Side-chain swaps in a minibinder for a phage connector protein

The target was a phage gp6-like head-tail connector protein from Sphingomonadaceae.

Target sequence: MSGASETRALEPGAPALTLDEARDWLRITTPHDDAVIAALVRAASDMCEAFIGQYLVERVCRSVVAADGRWQRLGAAPVRSITAAEAIARDGTASALTDDAFERDIAADGEGWVRFAGGAAVRLSVDYRAGLAVEASGLPEALRQGLLRFVAHLYGTRDGGESAPPAAVIALWRPWRRMRL

Starting binder: MEEILKFLKENGNKVFRVEVDGKEFFVILQPLINSDGKPYVKFQASSDDDDEVSPETIKKAIEKAIKKLKSE

Modelled complex:
């Protein structure tokens, strides 16, 4: 029902596991495969984030929402801080807003909300930080255990192009899954 | 396939939500390296439900995600 909105991370976020942790889990003792293992950690992190609908390690995000005077939800979660906004006119002209010029709220469940109307603006571009933890060591242990098991899964199935995450991994991640309507 | 790999290297991993047989799936496409050291695209599909999902249904979900990618 609401107008189009766009959300993206402006940076990929720090890895959710260290190379040492992943190597130890895989029982690999040399740095020969570090690039492969790093790619597997990124792949596992991306899959986890896609499944739970939340970013793991905090990163800068941008959402573009309607500037129609109604509360608009930011697309990434959980929102930790809302740092800047620009009003965008129909012709694409962007104007930075001061903190007093728009309304913002971060709900207890981590949903971020903004509201603005004014002048010729049709959209609002919002910069914010979102993620479950500021660093990998602060992530819930169940999520980290699922990430380790999924890295092992990806390593063991690297010759197949299609798969599904193991049920045990999904069970470990499910408590953090957000329902999005 | 080489087209999808190039796209993912340039744009990052892609996630699509698709519906198959009344169930919603998400599909993530990722560039990885196989045991021969060659890059390939890994397709991972998962349902929102706890139910076991057949390999055929997984393939349908992946096919729909590829179709969405090509329409972008």

All structures and binding effects here were computed, and would need experiments to confirm them.

The first mutant carried Asn34→Pro, and its predicted hold on the target was looser than that of the starting binder, the initial template. Asn34, on the binder's second strand, had only grazed the target's Arg158 and Asp159. No reliable binding pose emerged, perhaps because proline distorted the strand.

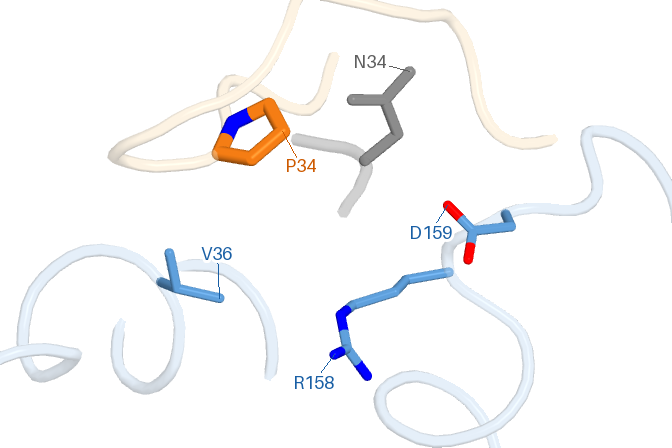
Asn34→Pro overlaid on the template's pose, with the old side chain gray, the new one orange, and target Val36, Arg158 and Asp159 blue. Each close-up shows one of several predicted models, with close polar atoms joined by dashes; the text counts only contacts that most of the models share.

With Lys42→Leu, predicted affinity worsened. On the third strand, the lysine had rested against target Leu154 and Gly161 and hydrogen-bonded to Thr157 and Gly160. Leucine's side chain cannot make those bonds, which may explain why this mutant could not be placed with confidence.

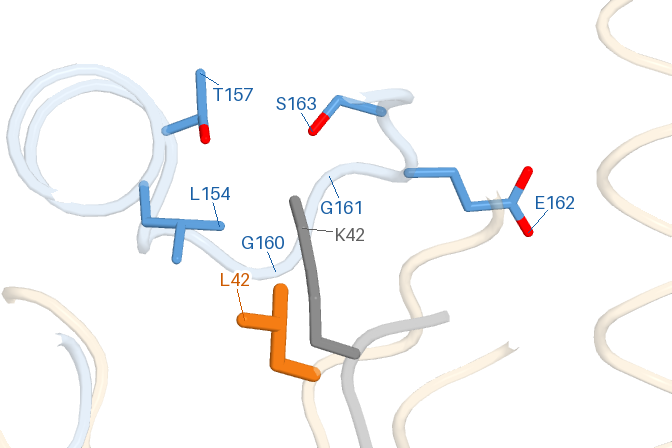
Lys42→Leu beside target Leu154, Thr157, Gly160 and Gly161.

The combination of Asn34→Gln, Ser35→Gln and Phe43→Ser was predicted to bind more loosely than the template. Binder Ser35 had hydrogen-bonded to target Asp159, while binder Phe43 had lain against target Glu162 and paired backbones with Gly161 and Ser163. The pose became uncertain, and no single swap could be blamed.

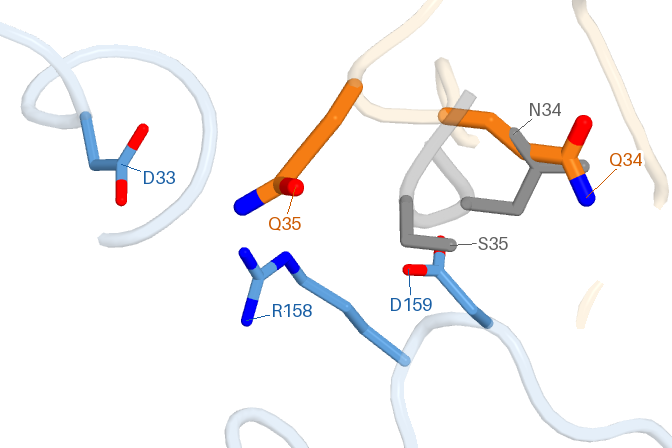
Asn34→Gln and Ser35→Gln near target Asp33, Arg158 and Asp159.

For the Arg17→Leu mutant, modelled binding deteriorated. This first-strand arginine had sat near the target's Arg177, so removing its charge might have eased repulsion. Yet no dependable pose was found, a result the contacts did not explain.

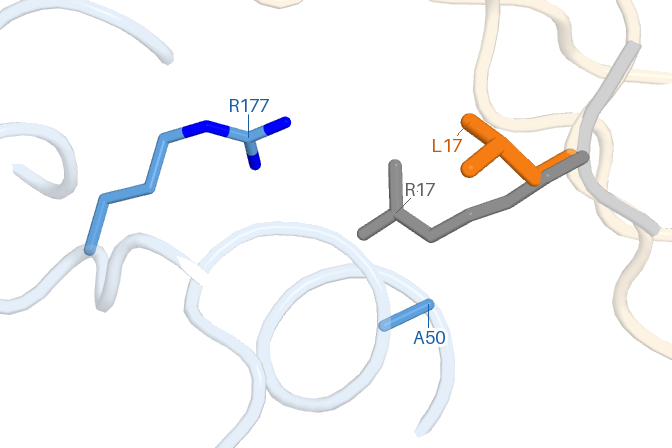
Arg17→Leu overlaid on the template's pose, near target Ala50 and Arg177.

The Tyr40→His mutant was expected to associate about as readily as the template. Histidine kept this third-strand position's hydrogen bond to the backbone of target Arg158, though it lost tyrosine's packing against Arg158 and Gly161. Binder Asn34 gained contact with target Asp159, possibly compensating.

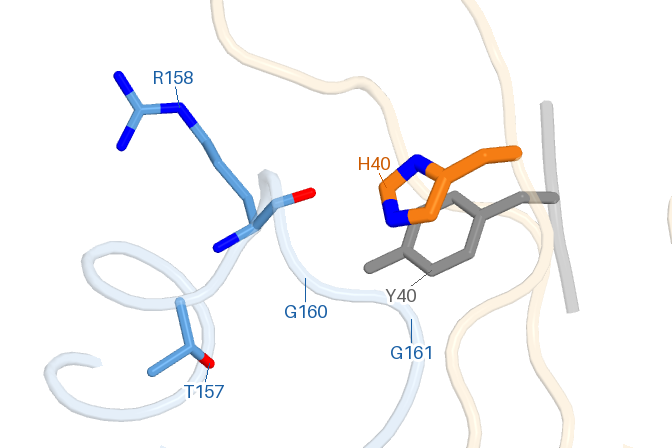
Tyr40→His with target Thr157, Arg158, Gly160 and Gly161.

Next came Asn13→Arg, Val41→Ala and Ser46→His together, and the predicted hold loosened. Binder Asn13 had hydrogen-bonded to target Asp46, while binder Val41 had brushed target Gly161 and binder Ser46 had touched target Pro165. With three swaps and no trustworthy pose, the cause stayed open.

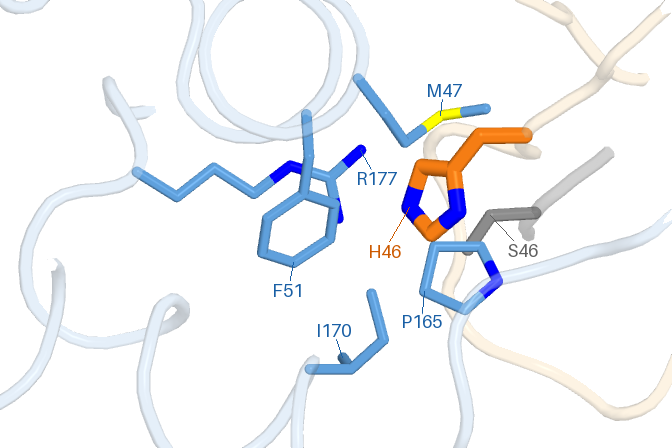
Ser46→His among target Met47, Phe51, Pro165 and Ile170.

With Ser46→Met, predicted affinity improved. Serine had reached only the target's Pro165, whereas methionine extended from the third strand to meet target Met47, Phe51, Phe150, Ile170 and Trp173 as well. Its flexible, nonpolar chain apparently filled a hydrophobic pocket that serine had left largely empty. This mutant became the template.

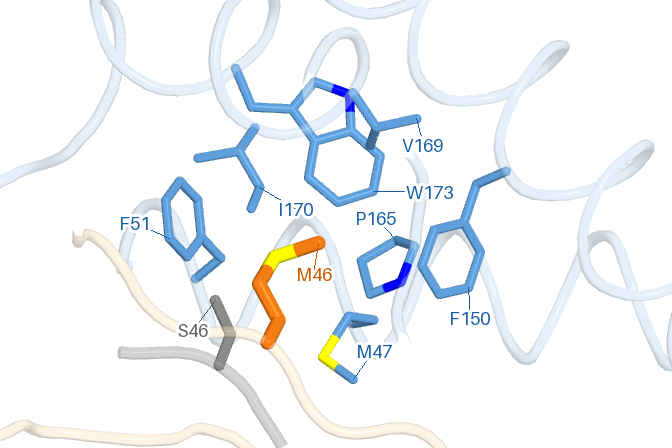
Ser46→Met among target Met47, Phe51, Phe150, Pro165, Ile170 and Trp173.

Arg17→Thr was about level with the template in computed binding. By now the arginine only skimmed target Arg180 and Leu181, and threonine made no lasting contact, so there was probably little to lose directly.

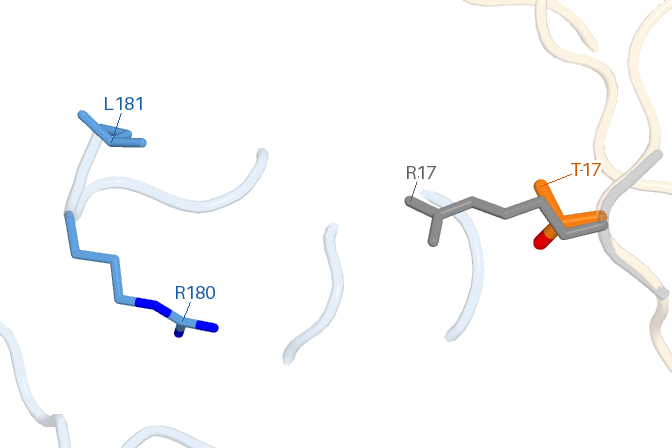
Arg17→Thr near target Arg180 and Leu181.

For Ser47→His, predicted binding stayed essentially unchanged. The third-strand serine had grazed target Phe51 and Ile170, and histidine grazed only Ile170, consistent with a position at the margin of the interface.

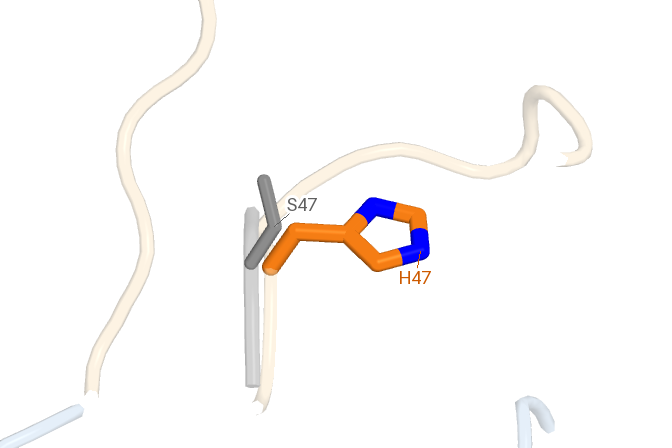
Ser47→His, with no target residue close enough to draw.

The Val15→Phe mutant was expected to associate less readily than the template. On the first strand, both side chains lay against target Asp46 and Ala50. The ring found no new partner and may have crowded the interface: binder Glu24 lost its salt bridge to target Arg177, and binder Gln30 its hydrogen bond to target Ala39.

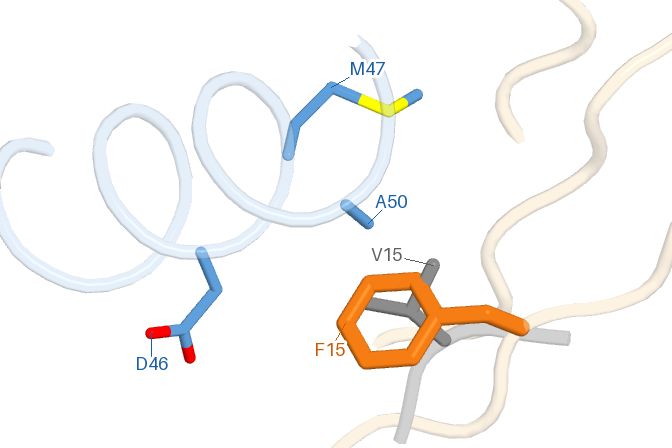
Val15→Phe beside target Asp46, Met47 and Ala50.

The next swap, Arg17→Phe, loosened the predicted hold. The ring scarcely reached target Ala50, while binder Val15, Gln30 and Gln44 each lost a contact. Since leucine had also fared poorly and threonine had been tolerated, large hydrophobic side chains seemed ill-suited here.

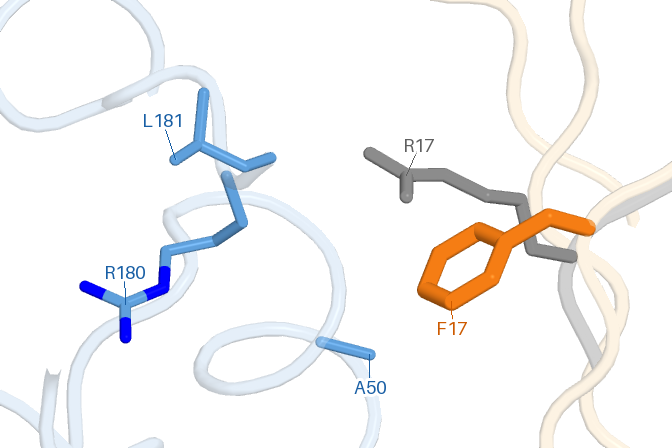
Arg17→Phe near target Ala50, Arg180 and Leu181.

With Ser47→Val, computed affinity improved. Valine only brushed target Ile170, so the contacts did not account for the gain. Its preference for strands may have steadied the backbone next to binder Met46. The swap joined the template.

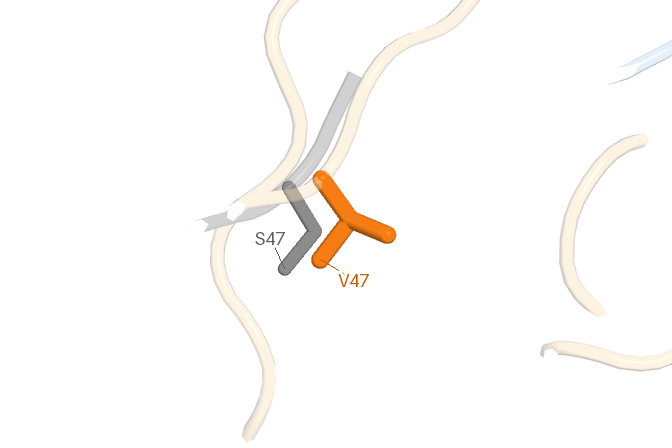
Ser47→Val, with no target residue within drawing range.

Ile58→Lys was predicted to bind more loosely than this template. On the binder's second helix, isoleucine had lightly touched target Glu162 and Ala164. Lysine formed no salt bridge with that glutamate, and binder Asp50 lost its bridge to target Arg174. An unpaired charge may have been costly here.

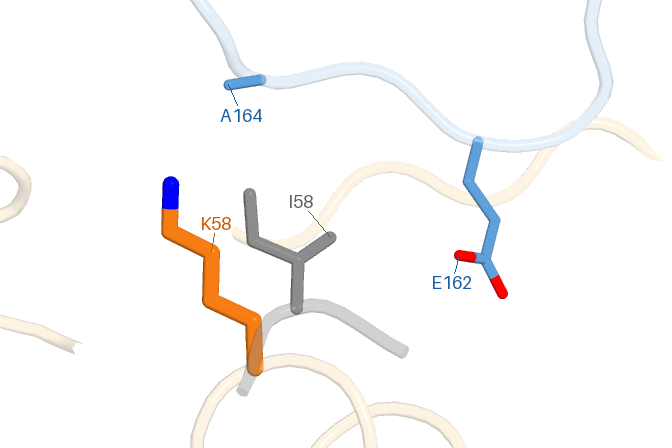
Ile58→Lys near target Glu162 and Ala164.

For Tyr40→Trp, modelled binding deteriorated. Tryptophan gave up the hydrogen bond and packing with target Arg158, merely skimming that residue and Gly160. The smaller histidine had been tolerated, suggesting that the double ring fitted this target loop poorly.

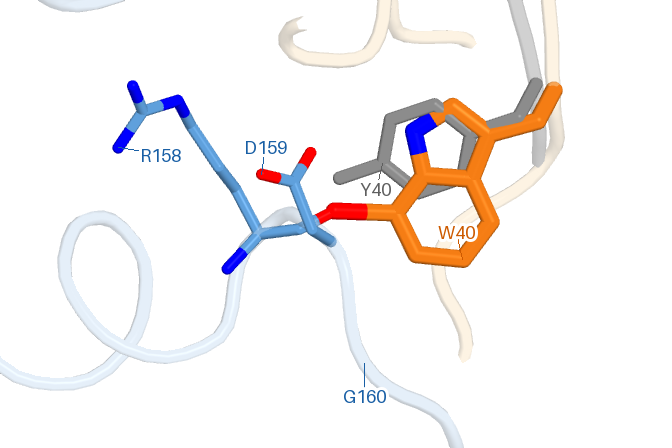
Tyr40→Trp beside target Arg158, Asp159 and Gly160.

A mutant combining Asn13→Ser, Tyr40→Val and Gln44→Ala was expected to associate about as readily as the template, which stayed in place. The shorter side chains lost hydrogen bonds to target Asp46, Arg158, His153 and Ser163. New packing by binder Val15, Leu32 and Lys42, against target Met47, Arg158 and Leu154 respectively, may have offset the losses.

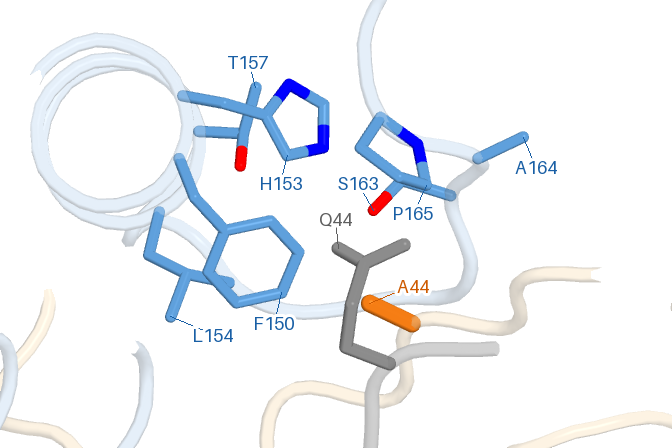
Gln44→Ala among target Phe150, His153, Leu154 and Ser163.

The swap Asp48→Trp made the predicted hold far looser. This loop aspartate had formed salt bridges with target Arg174 and Arg177. Tryptophan kept the packing against target Phe51 and Arg177 and bonded to Arg174 through its backbone, but both bridges vanished, as did the one from binder Glu24. Bulk apparently could not replace negative charge.

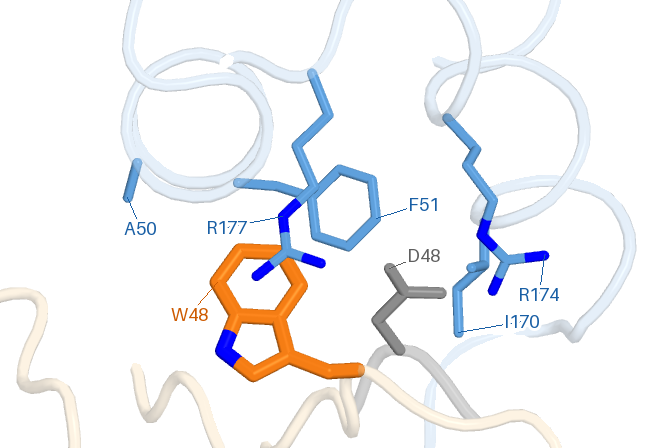
Asp48→Trp with target Phe51, Arg174 and Arg177.

With Ile28→Leu, Ile58→Tyr and Ile62→Val together, predicted affinity improved greatly. The leucine stayed against target Ala43 but left Met47, the tyrosine settled onto target Ala164, and the valine eased away from target Glu162. Binder Val15 and Phe26 gained packing with target Met47 and Arg177, respectively. The surfaces may have fitted better overall, though no swap could be credited alone. All three entered the template.

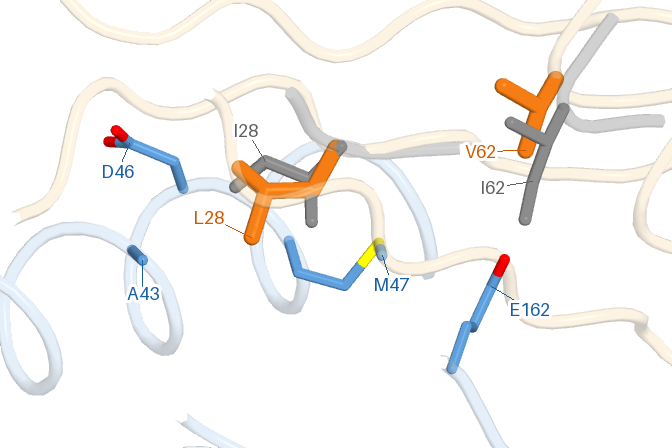
Ile28→Leu and Ile62→Val with target Ala43, Asp46, Met47 and Glu162.

Phe26→Gln was predicted to bind more loosely than the updated template. The second-strand ring had lain against target Ala50, Phe51 and Arg177. Glutamine added hydrogen bonds to the backbone of target Met47 and Phe51 but lost the arginine contact. Those bonds probably did not repay the cost of putting a polar group on a largely nonpolar patch.

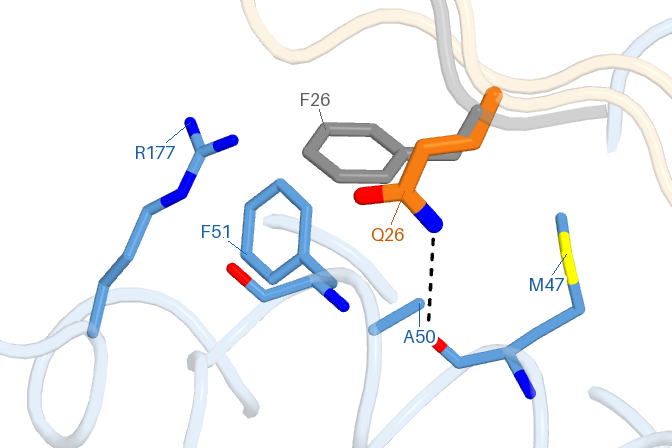
Phe26→Gln beside target Met47, Ala50, Phe51 and Arg177.

The best design carried Ile28→Leu, Ser46→Met, Ser47→Val, Ile58→Tyr and Ile62→Val. It had a confidently modelled interface and far better predicted binding than the starting binder.

Final binder: MEEILKFLKENGNKVFRVEVDGKEFFVLLQPLINSDGKPYVKFQAMVDDDDEVSPETYKKAVEKAIKKLKSE

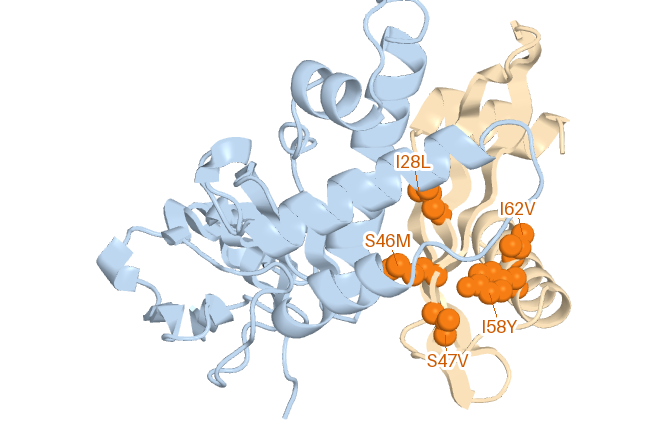
The final complex, with the target pale blue, the binder pale orange and the changed side chains as orange spheres.

Overall, the predictions favored a hydrophobic center with charged and polar partners around it. At the center, binder position 46 suited a long nonpolar side chain reaching toward target Met47, Phe51, Ile170 and Trp173, supported by an aromatic ring at binder position 26 and a compact valine at 15. Negative charge at binder position 48, joined by Glu24 and Asp50, matched the target's Arg174 and Arg177. Binder Lys42 and Ser35 supplied hydrogen bonds to target Thr157 and Asp159. Valine was favored at binder position 47, as were Leu28, Tyr58 and Val62 as a set.

On the binder, the predictions argued against proline at 34, leucine at 42, lysine at 58, large hydrophobic residues at 17 and oversized rings at 15 or 40. Above all, they disfavored trading the aspartate at 48 for a bulky, uncharged tryptophan.